# Mutating a minibinder against Bifidobacterium TnpV

The target was the TnpV protein from Bifidobacterium. Its site combined a helical surface, where hydrophobic side chains lay beside basic ones, with a loop-rich stretch near the N-terminus.

Target sequence: MDKKTFTSLDELDVPRLPYKVIVESGVHGVQRMRLIWLKEHYPQQTREMMVNNELEQHLKDTERRFRETKARIMDELMEQRHLLTRSDVMEAHPEITDQDRYFGMKQCEADAERMAIEQVVESF

Starting binder, 82 residues: MTLEEFFKEYSDFVIKHVDNEEAKEILKRVLDAIANLDREELIDELSDLIEESYELAEKDDDNILIISNVANALVAIKKALQ

All structures and binding outcomes here were computed, and none was measured in an experiment.

At the start, binder helices 3 and 4 covered target Leu35, Met50 and Leu55, while binder carboxylates paired with target Arg32, Lys39 and Arg47. Each step mutated the current lead, meaning the best binder so far.

## 1. Ile64Leu, Ile66Val and Ala73Gly

The calculation strongly disfavored Ile64Leu, Ile66Val and Ala73Gly, all in helix 4. Only binder Ile64 had made steady contacts, with target Leu35, Met50 and Leu55, and the mutant could not be placed reliably. Leucine may have fitted poorly, or glycine may have loosened the helix.

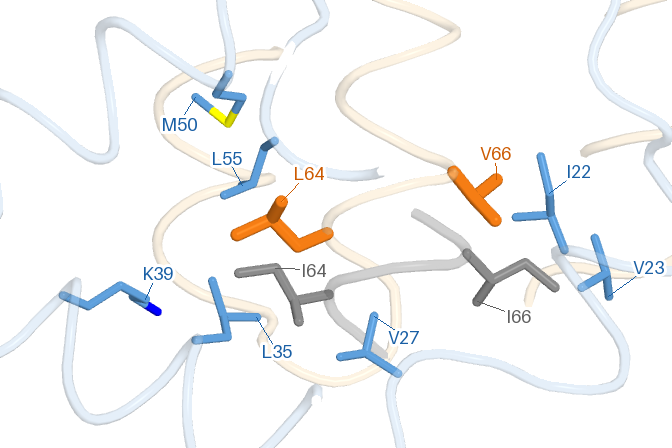
Ile64Leu and Ile66Val (old side chains gray, new orange), with target Ile22, Leu35, Met50 and Leu55 in blue. In every panel, a dashed line is a polar contact in that particular model; the text follows the consensus of the predictions, so the two can differ.

## 2. Ile64Leu and Ala80Leu

Predicted affinity decreased sharply with Ile64Leu and Ala80Leu, and again no dependable complex emerged. Binder Ala80 had only grazed target Leu12. The shared Ile64Leu suggested that isoleucine's branching mattered, although it was never tested alone.

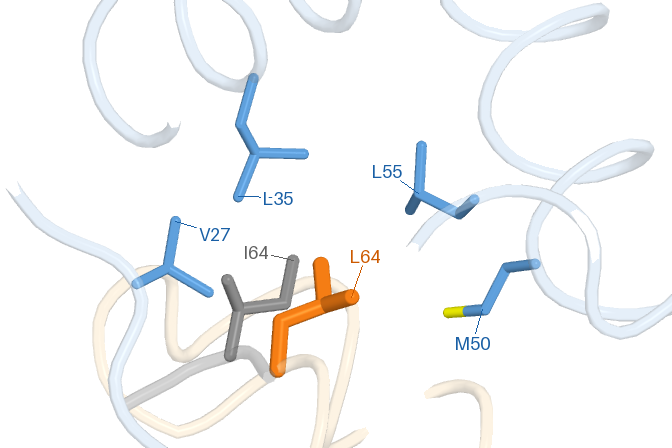
Ile64Leu with target Val27, Leu35, Met50 and Leu55.

## 3. Asp61Glu and Ile77Lys

Asp61Glu with Ile77Lys was heavily disfavored, leaving the binding mode uncertain. Binder Asp61, in the loop before helix 4, had touched target Leu35 and formed a salt bridge with Lys39, while binder Ile77 had no steady partner. Either the longer acid or the new charge could have been responsible.

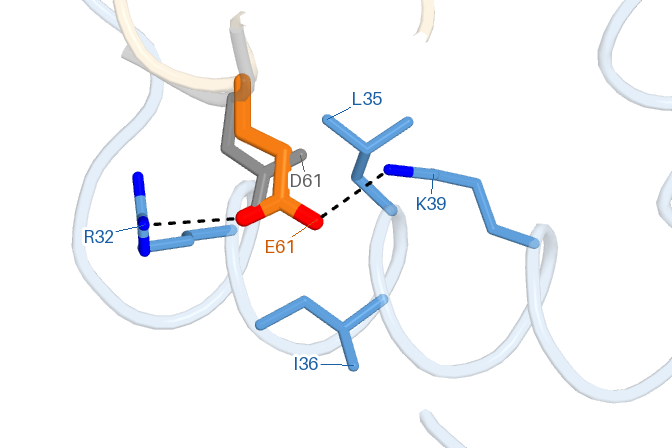
Asp61Glu near target Leu35 and Lys39.

## 4. His17Tyr and Asn69Gln

His17Tyr and Asn69Gln left predicted affinity about unchanged and were not kept. Binder Tyr17 reached target Glu24, and binder Gln69 traded target Val21 for Lys20, Ile22 and a hydrogen bond to Glu56. However, the binder shifted and its Asn72 lost a hydrogen bond to the target Met50 backbone, perhaps cancelling the gains.

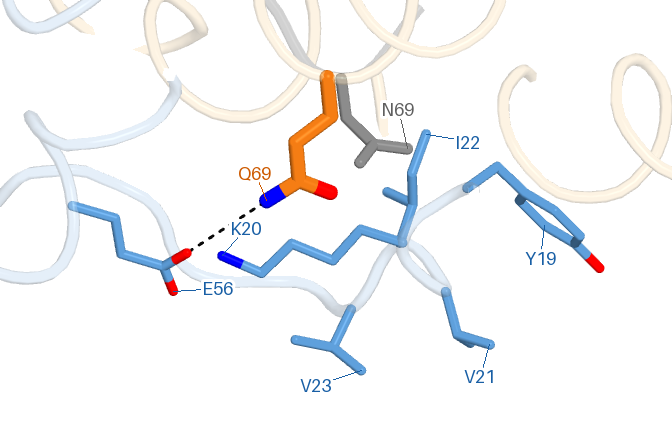
Asn69Gln with target Lys20, Val21, Ile22 and Glu56.

## 5. Phe13Trp, His17Tyr and Asp61Arg

Phe13Trp, His17Tyr and Asp61Arg brought a large decrease in predicted affinity, with no trustworthy placement. Arginine replaced the acid paired with target Lys39, plausibly turning attraction into repulsion, though the larger rings on binder helix 1 could also have interfered.

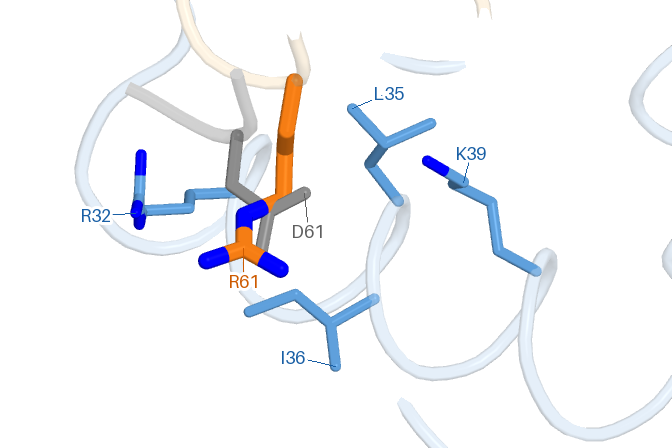
Asp61Arg beside target Arg32, Leu35 and Lys39.

## 6. Ile66Ala and Asn72His

The calculation favored Ile66Ala with Asn72His, and this design became the current lead. Binder His72 kept the hydrogen bond to the target Met50 backbone and added packing against Asn53, while binder Ala66 brushed target Ile22 and Ser25. The binder's N-terminus and helix 1 also gained contacts. The ring's broader surface may have helped, as may the room left by alanine.

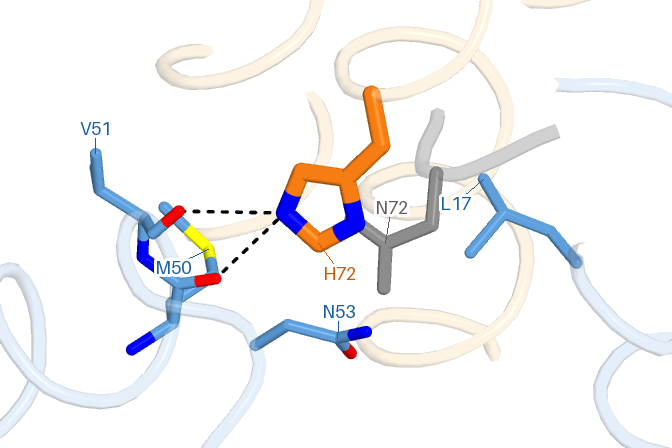
Asn72His with target Met50, Val51 and Asn53.

## 7. Phe6Tyr and Tyr54Phe

Predicted affinity increased with Phe6Tyr and Tyr54Phe, and both were carried forward. On helix 1, Tyr6 still lay against target Leu9 and Val14 but now also hydrogen-bonded to the Pro15 backbone. On helix 3, Phe54 preserved the contacts with target Met50 and Val51. The pair apparently added a hydroxyl where it had a partner and removed one from a greasy patch.

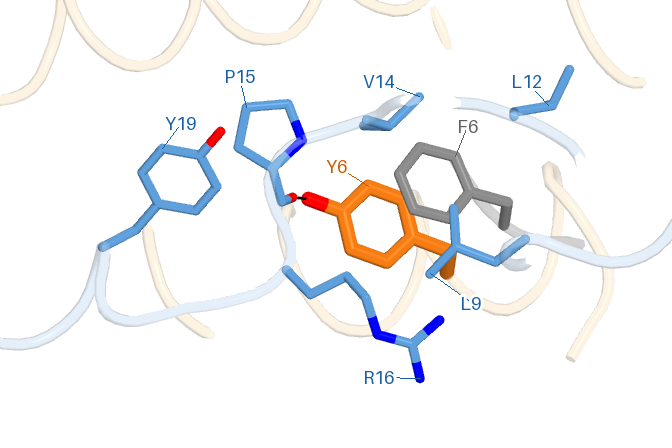
Phe6Tyr beside target Leu9, Val14 and Pro15.

## 8. Phe13Val, Glu55Thr and Ala73Leu

Phe13Val, Glu55Thr and Ala73Leu were favored together and entered the current lead. Binder Val13 kept target Tyr19 and exchanged Lys20 and Val23 for Ile22, which binder Tyr10 and Val14 now reached too. The smaller side chain may have let helix 1 settle closer. Binder Leu73 skimmed target Val14 and Pro15, and position 55 remained marginal.

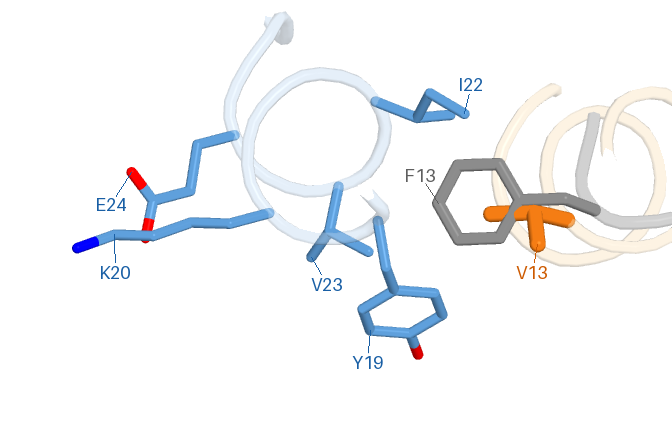
Phe13Val with target Tyr19, Lys20, Ile22 and Val23.

## 9. Leu3Glu and Glu58His

Leu3Glu with Glu58His was strongly disfavored. On binder helix 3, His58 lost the salt bridge to target Arg47 and the contact with Met50. Binder Glu3 met target Ser8, giving up Leu12 and a backbone hydrogen bond to Thr7. The binder moved, probably because two separate anchors were disturbed.

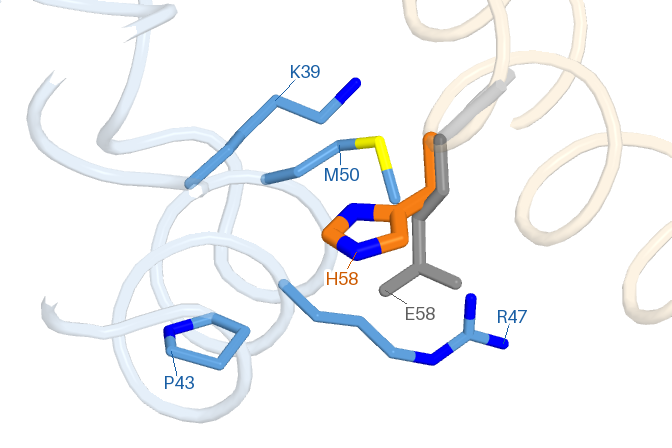
Glu58His near target Lys39, Arg47 and Met50.

## 10. His72Asn and Leu73Val

With His72Asn and Leu73Val, predicted affinity decreased. Binder Asn72 made only glancing contact with target Met50, Val51 and Asn53, without the backbone hydrogen bond, and binder Val73 lost leucine's light contacts. This fitted a useful role for histidine in step 6, without isolating it.

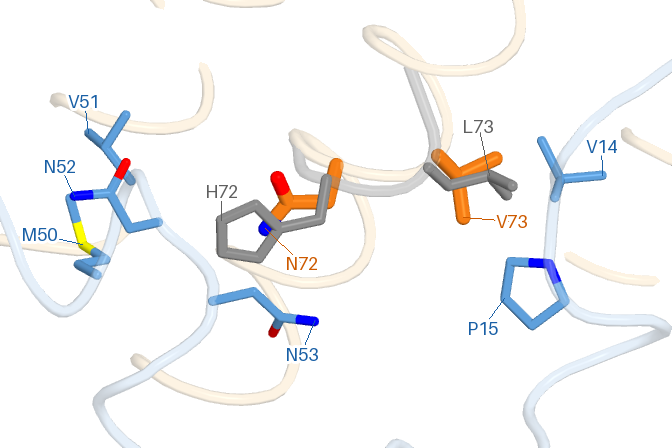
His72Asn and Leu73Val with target Val14, Pro15, Met50 and Asn53.

## 11. Leu3Glu and Ala66Tyr

The calculation was roughly indifferent to Leu3Glu with Ala66Tyr, so the current lead stayed. Binder Glu3 formed a salt bridge with target Arg16, and binder Tyr66 hydrogen-bonded to the target Val23 backbone. Backbone pairing with target Thr7 and Leu9 disappeared, possibly offsetting this. Since Leu3Glu was tolerated here, Glu58His became the likelier culprit in step 9, unless Tyr66 was compensating.

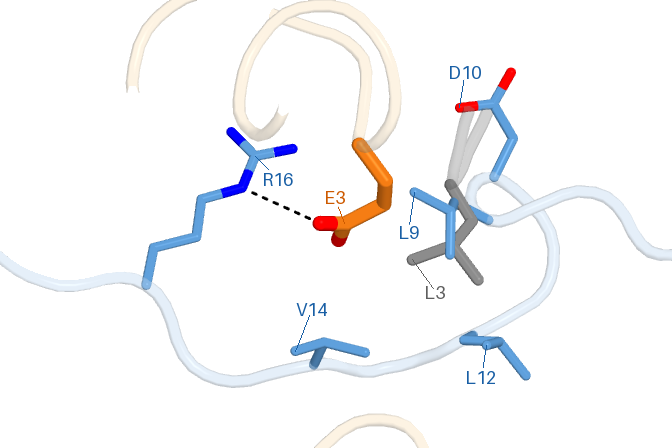
Leu3Glu near target Leu9, Asp10 and Arg16, with the old binder overlaid on the new pose.

## 12. Leu65Glu and Ile77Val

Predicted affinity decreased steeply for Leu65Glu and Ile77Val. Binder Leu65 had nestled among target Ser25, Val27, Leu55 and Glu56. Glutamate lost the Ser25 and Leu55 contacts and put a negative charge beside target Glu56. That seemed the main cause, since binder Val77 still touched target Val14.

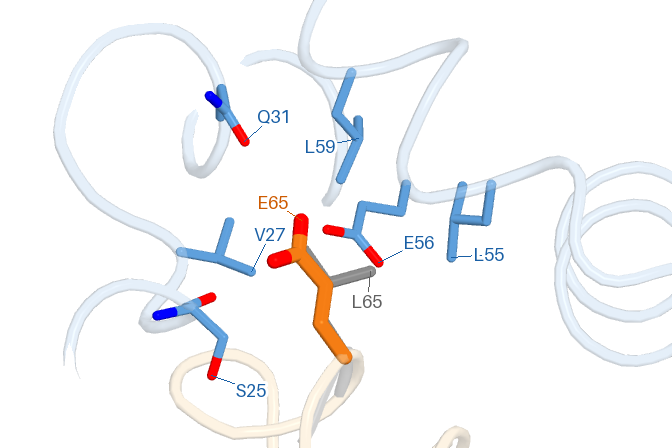
Leu65Glu among target Val27, Leu55 and Glu56.

## 13. Ile34Thr and Ala80Leu

Ile34Thr and Ala80Leu were disfavored by the calculation. The contacts did not explain why: binder Leu80 kept target Leu12 and added Val14. Position 34, on binder helix 2, had no steady target contact either way, so threonine may instead have weakened the binder's own packing.

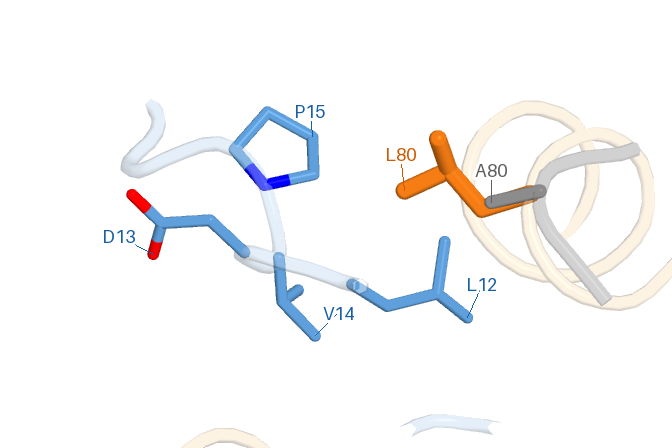
Ala80Leu beside target Leu12 and Val14.

## 14. Tyr6Arg, Ala57Gly and Leu73Phe

Tyr6Arg, Ala57Gly and Leu73Phe decreased predicted affinity. Binder Tyr6 had hydrogen-bonded to the backbone of target Pro15 and Leu17. Arginine bonded to target Val14 instead and sat near Arg16, probably at an electrostatic cost. Binder Phe73 gained packing on target Val14 and Leu17, while glycine may have destabilized helix 3.

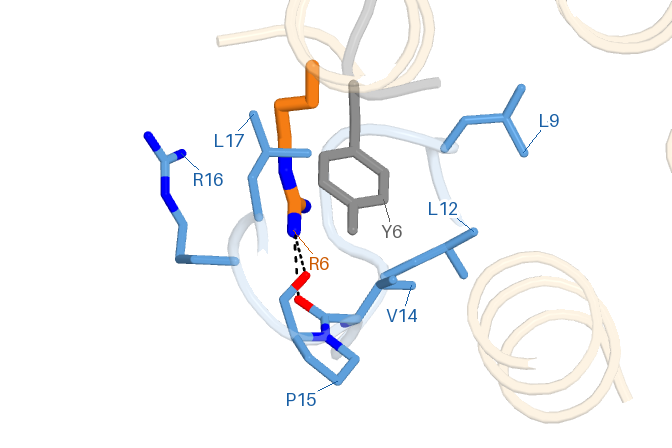
Tyr6Arg with target Val14, Pro15, Arg16 and Leu17.

## 15. Tyr10Asp and Leu65Ile

The calculation disfavored Tyr10Asp with Leu65Ile. Binder Ile65 retained leucine's partners and added target Leu59, but binder Asp10 lost the ring's contacts with target Leu17 and Ile22, and the pose changed. A short acid facing that hydrophobic patch was the more plausible problem.

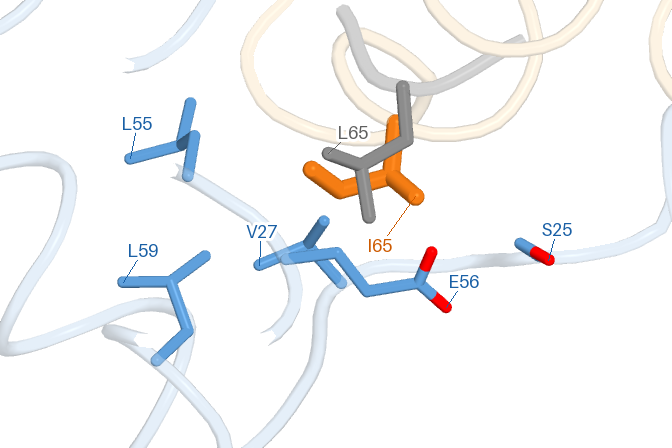
Leu65Ile with target Val27, Leu55, Glu56 and Leu59.

## 16. Tyr10Trp and Asp38Met

Predicted affinity held about level with Tyr10Trp and Asp38Met, and neither was adopted. Binder Trp10 kept target Leu17 and Ile22 and added Tyr19 and Val21, while Met38, in a binder loop, reached target Lys4. Binder Ala80 lost target Leu12. Another aromatic seemed acceptable at position 10, but the added contacts brought no net benefit.

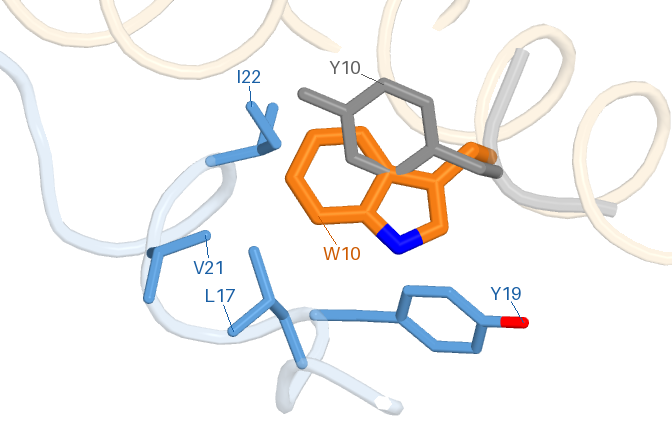
Tyr10Trp with target Leu17, Tyr19, Val21 and Ile22.

## What the predictions favored

The best design came from step 8 and was strongly favored over the start by the calculation. It carried Phe6Tyr, Phe13Val, Tyr54Phe, Glu55Thr, Ile66Ala, Asn72His and Ala73Leu.

Final binder: MTLEEYFKEYSDVVIKHVDNEEAKEILKRVLDAIANLDREELIDELSDLIEESFTLAEKDDDNILAISNVAHLLVAIKKALQ

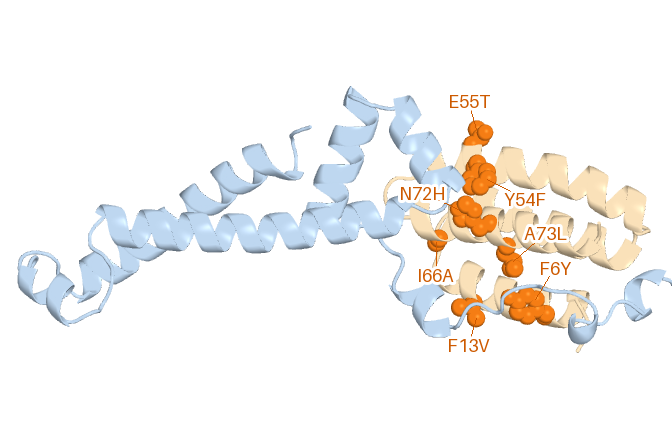
The final complex, with the target pale blue, the binder pale orange and side chains changed from the start as orange spheres.

On the target's helical surface, the predictions favored hydrophobic binder residues, Phe54, Ile64 and Leu65, over target Leu35, Met50, Val51 and Leu55. Around them, the binder acids Glu58, Asp61 and Asp62 paired with target Arg47, Lys39 and Arg32, respectively, and binder His72 supplied both packing and a hydrogen bond.

Along the target's N-terminal stretch, the preferred binder offered backbone pairing through Met1 and Leu3, a hydrogen-bonding aromatic at position 6, an aromatic at 10 and a compact hydrophobic side chain at 13.

Because mutations came in groups, the individual warnings remained inferences. The predictions argued against placing like charges beside target Arg16, Lys39 or Glu56, altering binder Glu58, Asp61 or Ile64, and removing the rings at binder positions 10 and 72.